A phenylalanine sits on a loop just beyond a helix that ends in a pair of leucines, forming an oily patch with charged and polar side chains nearby. This is the site on our target, a toprim domain-containing protein from Acinetobacter.

Target sequence: MVSLRHHLHGRLFNPDLYNNIVVDEENQILTVYLHNLSGQIVGYQKYNPNSEDKTGKDPKNTRYFTYRTPGQNAVWGLEFLDSDRPELFIVEGIFKASVLHLLGFNAIAILTSSPSPSLLNWIYTLPYQAIAIGDADKAGENLVRKIGQGATSPKDLDLMGPEEIVNFAIKQFLKAGRSNASKHLI

The starting minibinder, 69 residues long: MDEEEKLLLKLDLDFLDKAIKRVKKRFKKYFKANNGDDGSDEGIRIFRMIINSLEKLREEEKKGYDEDK

Here is the predicted structure of the unmutated complex.
């Protein structure tokens, strides 16, 4: 029998790195809390790895359920931002963000592939260079286009093993570093 | 390899060295906070896998740089 914590580690999500989450071993549900751009809690996402329901409609049974206060931008990962880092990776999902957190990078999950103008403006005002990593689909391509810098991953997260995910993330870090260095050489 | 490519590769190596150092520092904090063993065995395994992947990639990049001399 695999515990939820063991499953989360297999997805490169280390629950001990975060304060604003709940790991419910009895119900096998992870809850992460979402913050608005002022740092207030405005929602949550529940993840149930044992569910076959991908509709997003039943918080007890769907694989992913997301609640956000209407009219609010809601993101995950703000507590992990390190002001000493130059980069901010922008991803749709929490598990892609968590891999980047394990590598020590600034990353937030915005839970959409179509960031609003207010979210984009907020991201651009931060003292970080925003870099999108989109899912391997048209929505992920749209995220990269909206952010204006970055790339899509070669596969969906569910199709990649942990080492493959880490190797991809490392290459995106190196690519971002090369781009910044080239700008200084010009 | 031209001079611009050599400079960019050197910067890649510097980035990897800094990433490895930072991840190792975070691993030490994590290991200490979890008393080294029980509920964190999977976390320790994953940190070691990450550090190993970074070090492997660093060695591959270094070989490319050294071979172009």
């Amino acid at each position: 029998m695999v515990s939820l914590r063991h499953h989360l580690h297999g997805r490169l999500f280390n629950p001990d790195l975060y304060n604003n989450i709940v790991v419910d071993e009895e119900n096998q549900i992870l809850t992460v809390y979402l913050h608005n751009l002022s740092g207030q809690i405005v929602g949550y996402q529940k993840y149930n790895p044992n569910s076959e329901d991908k509709t997003g409609k039943d918080p007890k049974n769907t694989r992913y359920f997301t609640y956000r206060t209407p009219g609010q931008n809601a993101v995950w990962g703000l507590e992990f931002l390190d002001s000493d880092r130059p980069e901010l990776f922008i991803v749709e999902g929490i598990f892609k963000a968590s891999v980047l957190h394990l590598l020590g990078f600034n990353a937030i999950a915005i839970l959409t592939s179509s960031p609003s103008p207010s979210l984009l403006n907020w991201i651009y005002t931060l003292p970080y260079q925003a870099i999108a990593i989109g899912d391997a689909d048209k929505a992920g391509e749209n995220l990269v286009r909206k952010i204006g810098q970055g790339a899509t991953s070669p596969k969906d997260l569910d199709l990649m093993g942990p080492e493959e995910i880490v190797n991809f993330a490392i290459k995106q870090f190196l690519k971002a570093g090369r781009s910044n260095a080239s700008k200084h050489l010009i | 390899m031209d001079e611009e490519e050599k400079l960019l590769l050197k910067l890649d190596l510097d980035f990897l060295d800094k990433a490895i150092k930072r991840v190792k520092k975070r691993f030490k904090k994590y290991f200490k906070a979890n008393n080294g063993d029980d509920g964190s065995d999977e976390g320790i395994r994953i940190f070691r896998m990450i550090i190993n992947s970074l070090e492997k990639l660093r060695e591959e990049e270094k070989k490319g740089y050294d071979e172009d001399k």

The binder presents two helices to the site. Helix 1 makes contact through D12, F15, R22, V23, R26 and Y30, and helix 2 through E42, I46 and I50. Every structure and every effect on binding here is a computational prediction, with nothing measured. Each mutant is built from, and compared with, the parent sequence, meaning the best design so far.

What does Y30F+I46F do, with a new phenylalanine on each helix?

Result: The mutant ranks far worse. In the parent sequence, Y30 lies against target N14 and D16, and I46 against target L12. With both changed, the binder has no reliable placement. Losing a hydroxyl beside polar residues could be responsible, as could forcing a ring into an isoleucine's space.

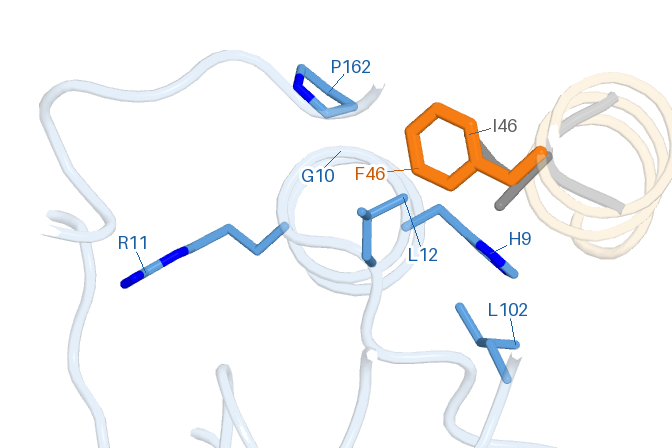
I46F, with the mutant overlaid on the parent's pose, shows the old side chain in gray, the new in orange and target residues including H9, L12 and L102 in blue. Here and below, any dashes link polar atoms that lie close in one sampled model; a bond that most other predictions lack is treated as absent in the text.

How about D12E+N35D, a longer acid on helix 1 and a new acid in the loop?

Result: It ranks better and becomes the parent sequence. D12 touched target L174, while E12, one carbon longer, also reaches target I170. Binder A19 gains contact with target F105 too. Position 35 has no lasting contact before or after, so the extra reach is the likelier explanation, though the substitutions are not tested apart.

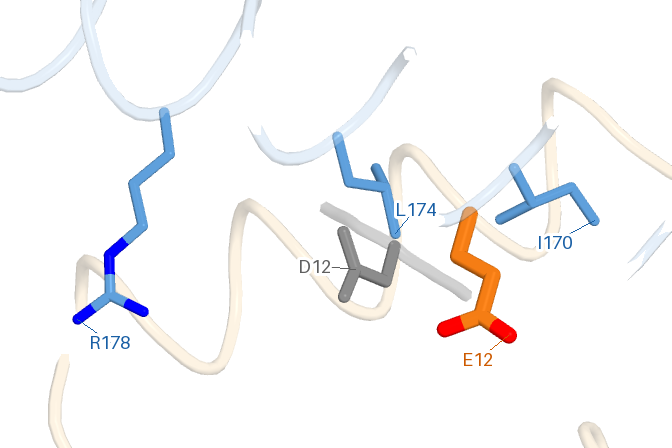
D12E is shown with target I170, L174 and R178.

What happens when E12Q+E42K neutralizes one acid and reverses the charge of another?

Result: This pair ranks far worse. Binder E12 rested on target I170 and L174, while E42 hydrogen-bonded to target H6 and leaned on H9. The mutant cannot be positioned with confidence, and the old contacts do not reveal which substitution is at fault.

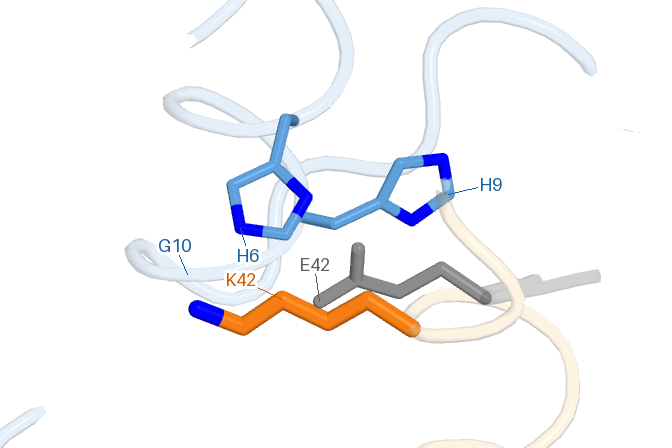
E42K appears beside target H6, H9 and G10.

And E42Q+G43V, at neighboring positions on helix 2?

Result: Far worse in the ranking, with no dependable bound arrangement. Glutamine could in principle preserve E42's hydrogen bond to target H6. Binder G43 only grazed target H9 and N14, and a branched valine may need more room than is available there, although either change could contribute.

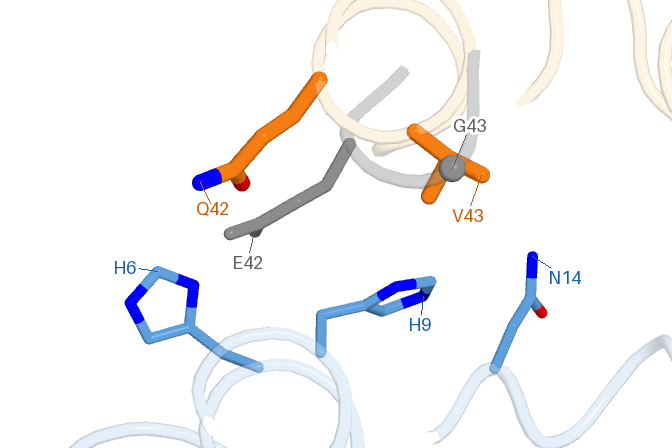
E42Q+G43V is overlaid on the parent's pose near target H6, H9 and N14.

What does R22H do on its own?

Result: It ranks far worse. From helix 1, R22 formed a salt bridge with target D82 and hydrogen bonds to target N106 and the backbone of F80 and G104. Histidine still touches target D82, R85 and G104 but makes none of those bonds. Arginine's reach and charge seem to outweigh any repulsion from the target's positive R85.

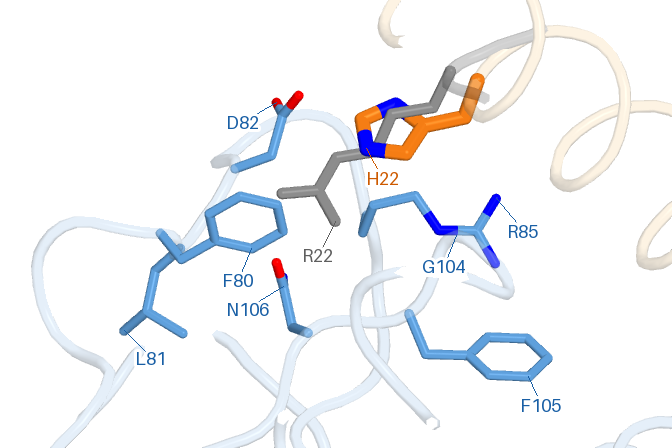
R22H is drawn among target residues including F80, D82, R85, G104 and N106.

How does E12W+R26T fare, enlarging one helix 1 side chain and shrinking another?

Result: The combination ranks far worse. E12 lay on target I170 and L174, and R26 touched target L17 and F80 while hydrogen-bonding to the backbone of H101. No convincing complex emerges afterward. Tryptophan may be too bulky, or threonine, which branches close to the backbone, may suit the helix poorly.

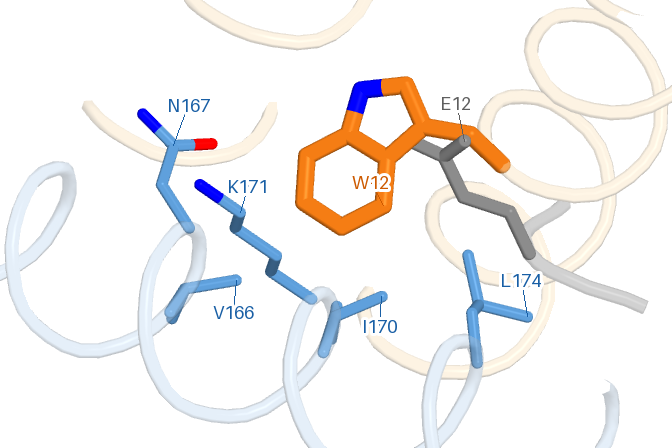
E12W is shown near target residues including N167, I170 and L174.

What if F15A+I50V trims a hydrophobic side chain on each helix?

Result: The trimmed binder ranks far worse, and its position becomes uncertain. F15 nestled among target E87, F105, I170 and F173, while I50 covered target L102 and L103. Smaller side chains probably leave this oily patch underfilled. Removing the ring is the larger change, but its share of the effect is unknown.

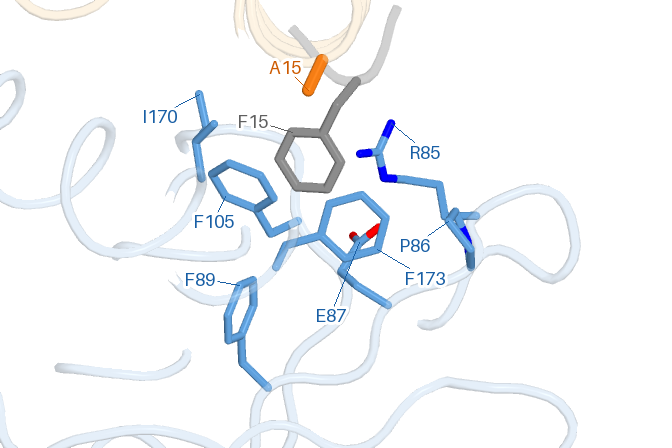
F15A appears with target residues including E87, F105, I170 and F173.

Where does R22L+L54T land?

Result: It ranks far worse than the parent sequence and finds no trustworthy fit. Leucine cannot reproduce R22's salt bridge to target D82 or its hydrogen bonds. On helix 2, threonine puts a shorter, more polar group where L54 met target V166. Both changes plausibly cost something.

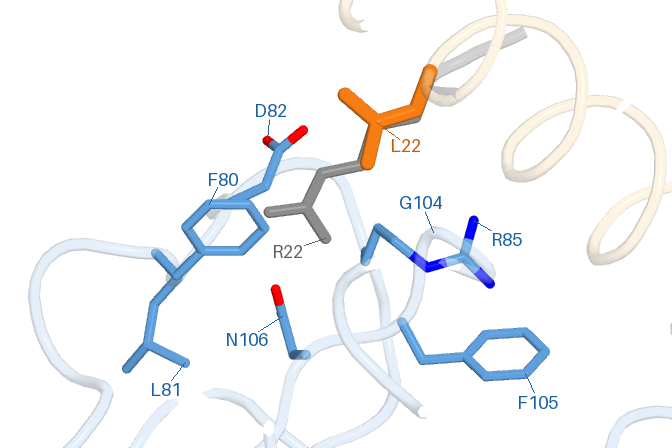
R22L is overlaid on the parent's pose by target residues including F80, D82, R85 and G104.

What comes of Y30F+L57P?

Result: This mutant ranks far worse. F30 only brushes target N14 and D16, where tyrosine sat snugly, and position 57 trades target V166 for I170. Elsewhere, binder K56 gains a salt bridge to target E163, but E42 loses target H9 and F47 loses target L17. Proline may distort helix 2, and the missing hydroxyl may add to the penalty.

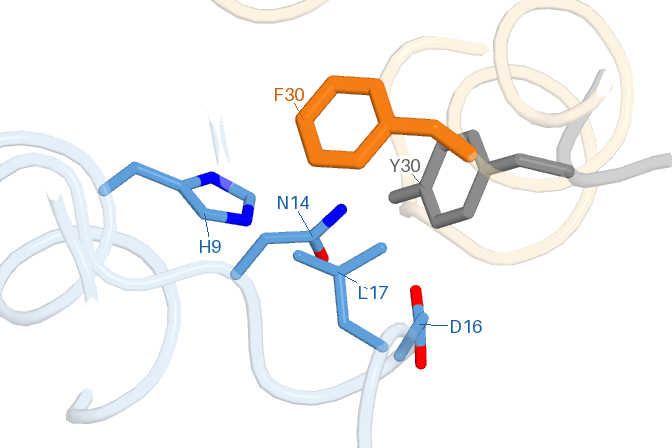
Y30F is shown with target H9, N14, D16 and L17.

What about E61K, a charge reversal late in helix 2?

Result: It ranks better, so K61 joins the parent sequence. Glutamate hardly reached target N167, whereas lysine hydrogen-bonds to it, and binder L57 picks up target E163. A long, flexible hydrogen-bond donor appears to suit this edge of the site, even though binder R22 gives up its bonds to target F80 and N106.

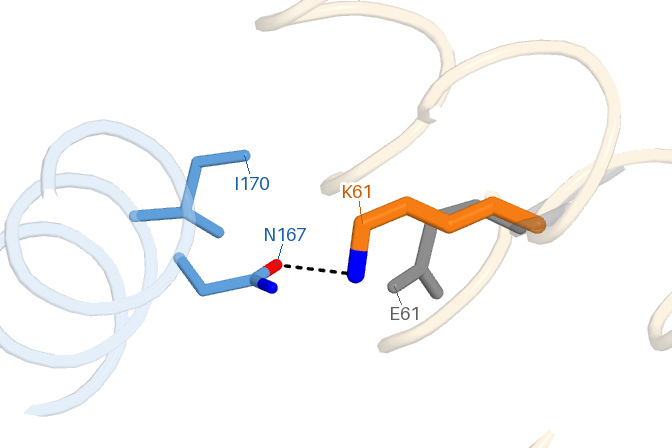
E61K appears alongside target N167 and I170.

How does G39D+E42Y compare?

Result: It ranks about the same and is not kept. In the binder's loop, G39 skimmed target H9, and D39 has no stable partner. Y42 rests on target H6 and H9 just as glutamate did, suggesting that these histidines do not require an acid opposite them.

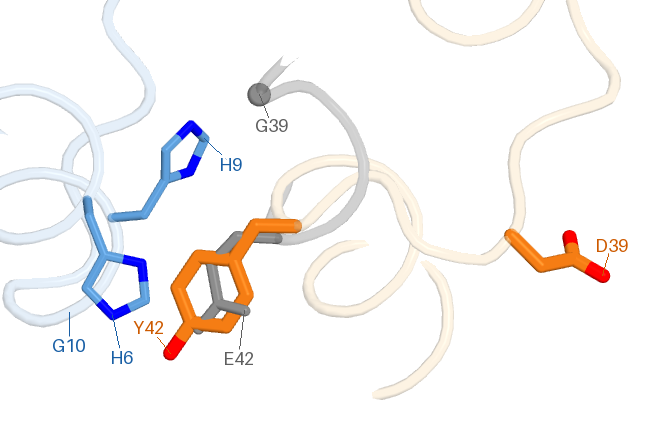
G39D+E42Y is drawn with target H6, H9 and G10.

What happens with F47M+I50M, two methionines on helix 2?

Result: The ranking is essentially unchanged, and the parent sequence stays. Position 47 keeps target L17 but loses L102, while position 50 extends from target L102 to L12, L103 and P162 as well. Binder M49, meanwhile, loses target P162. Flexible hydrophobic side chains seem to redistribute the packing without improving it overall.

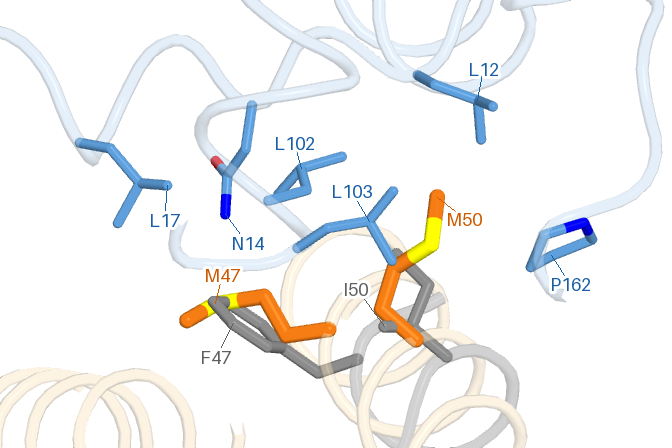
F47M+I50M is shown among target residues including L12, L17, L102, L103 and P162.

What is the effect of D37S in the binder's loop?

Result: It ranks about level with the parent sequence and is set aside. Neither aspartate nor serine has a persistent contact with the target, which probably explains why removing this charge matters little.

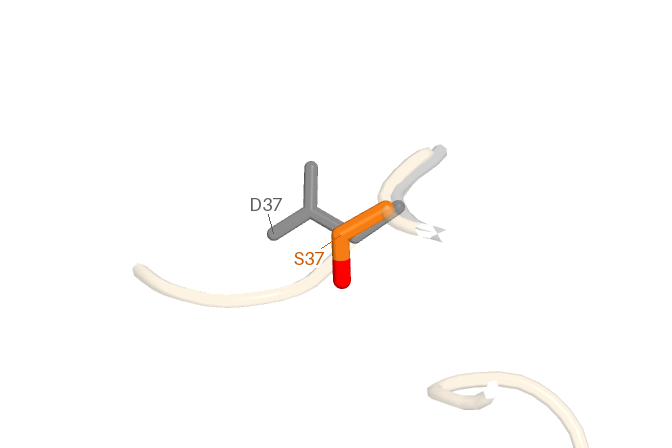
D37S is shown with no target residue near enough to draw.

And L16F, which puts a ring on helix 1?

Result: The mutant ranks far worse. L16 was only lightly in touch with target V166 and I170, and phenylalanine presses against both. Some contacts form elsewhere, but binder K61 loses its hydrogen bond to target N167 and R26 loses target L17. The ring may shift how the binder sits, though the contacts do not clearly explain so large a drop.

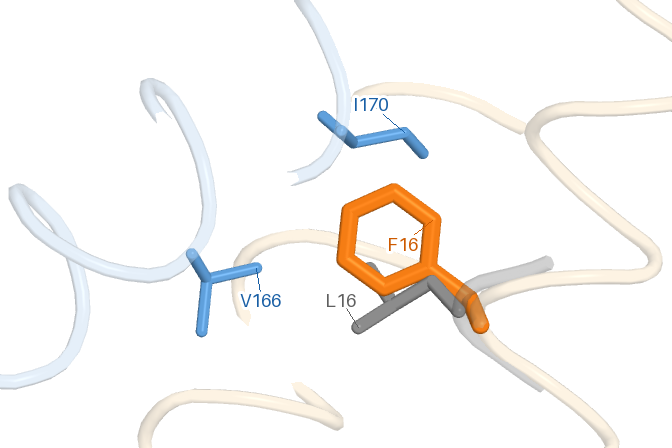
L16F appears next to target V166 and I170.

How does E42R do by itself?

Result: It roughly ties with the parent sequence, which keeps E42. Arginine retains the packing against target H6 and H9 and adds hydrogen bonds to the side chain and backbone of H6. This position apparently accepts either charge, and the added bonds bring no clear predicted benefit.

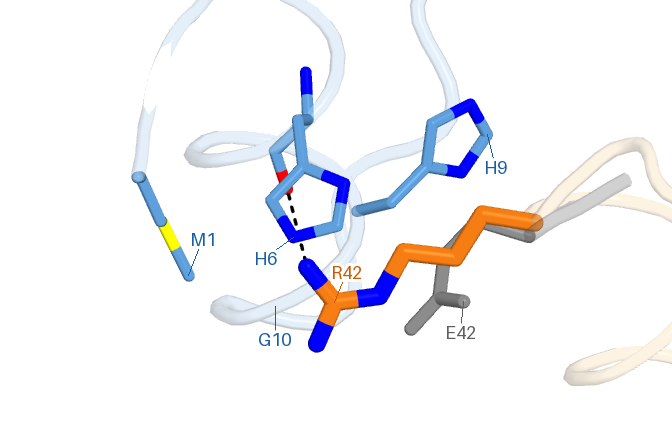
E42R is drawn with target M1, H6, H9 and G10.

What if that substitution comes paired, as F15M+E42R?

Result: The pair ranks about the same, and neither change is carried forward. R42 again bonds to target H6, and M15 reaches the same target residues as phenylalanine: E87, F105, I170 and F173. Position 15 seems to need hydrophobic bulk more than an aromatic ring.

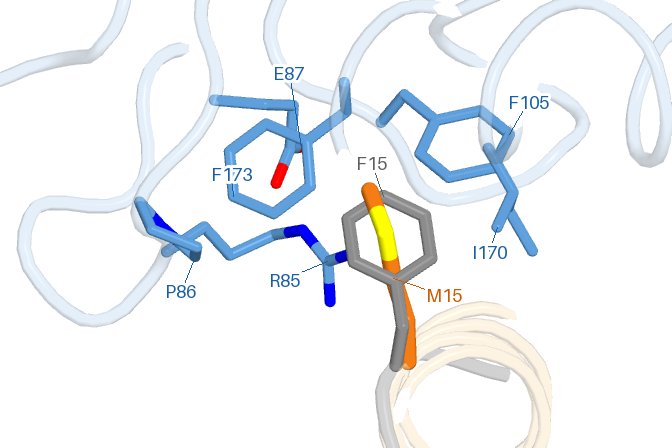
F15M is shown among target residues including E87, F105, I170 and F173.

What does R22Y do?

Result: It ranks worse. Tyrosine hydrogen-bonds to target D82 and touches G104, but arginine's salt bridge is gone. Binder A19 also loses target F105, and R26 loses target L17. As with histidine, a polar ring looks like an incomplete replacement for a long, positively charged side chain.

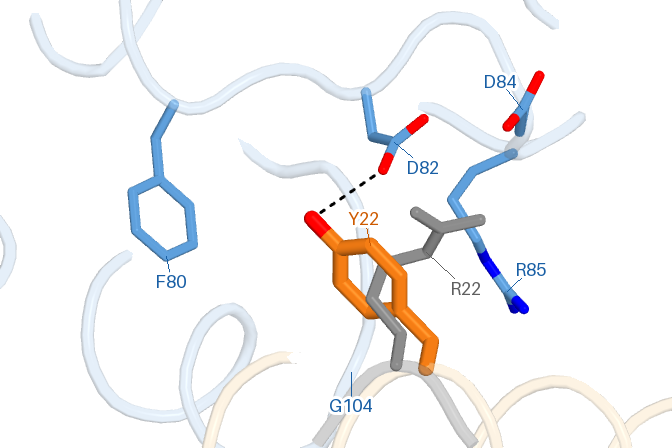
R22Y appears with target F80, D82, D84, R85 and G104.

How does A19L+R26N fare, lengthening one helix 1 side chain and shortening another?

Result: It ranks better, and both substitutions are kept. A19 touched only target F105, while leucine also reaches target L103, G104 and V166. N26 gives up arginine's packing on target L17 and its backbone hydrogen bond to H101, and just skirts F80 and H101. Binder L16 settles onto target I170, and R22 regains its bond to the backbone of target F80. Fuller packing at position 19 is a plausible cause, but neither substitution is tested alone.

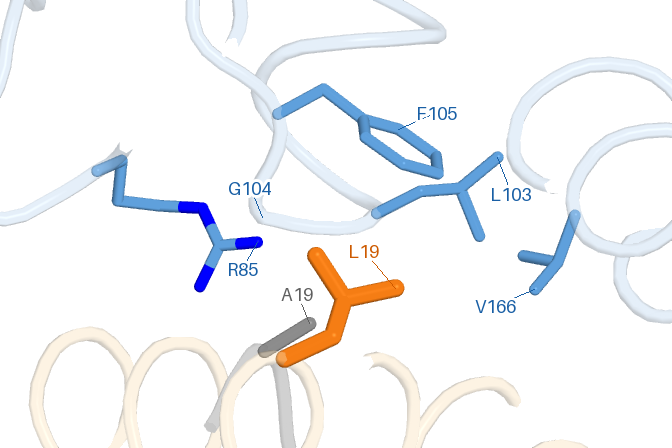
A19L is shown with target R85, L103, G104, F105 and V166.

The best design overall carries D12E+A19L+R26N+N35D+E61K. It ranks far better than the starting binder, and its interface is predicted with confidence.

Final sequence: MDEEEKLLLKLELDFLDKLIKRVKKNFKKYFKANDGDDGSDEGIRIFRMIINSLEKLREEKKKGYDEDK

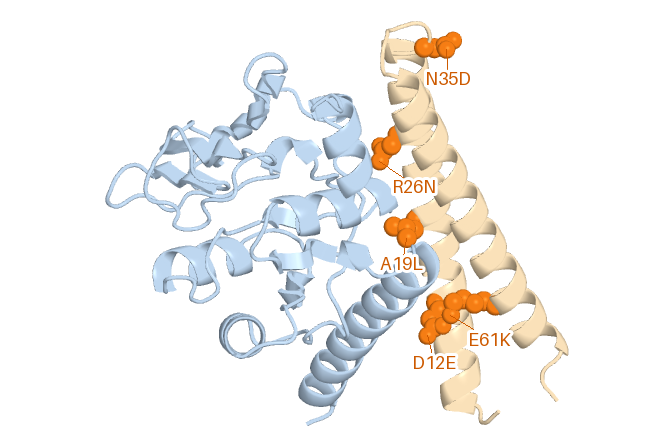
The whole final complex has the target in pale blue and the binder in pale orange, with side chains that differ from the start as orange spheres.

For this target, the predictions favor a well-filled hydrophobic center. On binder helix 1, that means phenylalanine or methionine at 15, against target F105, I170 and F173, and probably leucine at 19, against target L103, F105 and V166. On helix 2, positions 47 and 50 cover target L17, L102 and L103, and tolerate a joint change to methionine, while L54 and L57 meet target V166.

Around that center, they favor long polar side chains: arginine at 22 for target D82 and the nearby backbone, lysine at 61 for target N167, and probably glutamate at 12 along target I170 and L174. Binder Y30 is worth keeping beside target N14 and D16, although it is only ever changed alongside another residue. There is more freedom at loop positions 37 and 39, and at 42, where glutamate, tyrosine and arginine all serve.

The clearest things to avoid are replacing R22 and putting phenylalanine at 16. Paired substitutions also caution against shrinking the hydrophobic center, crowding position 43 or placing proline in helix 2. Extra contacts alone do not guarantee better predicted binding, so judge each side chain by how the whole interface responds.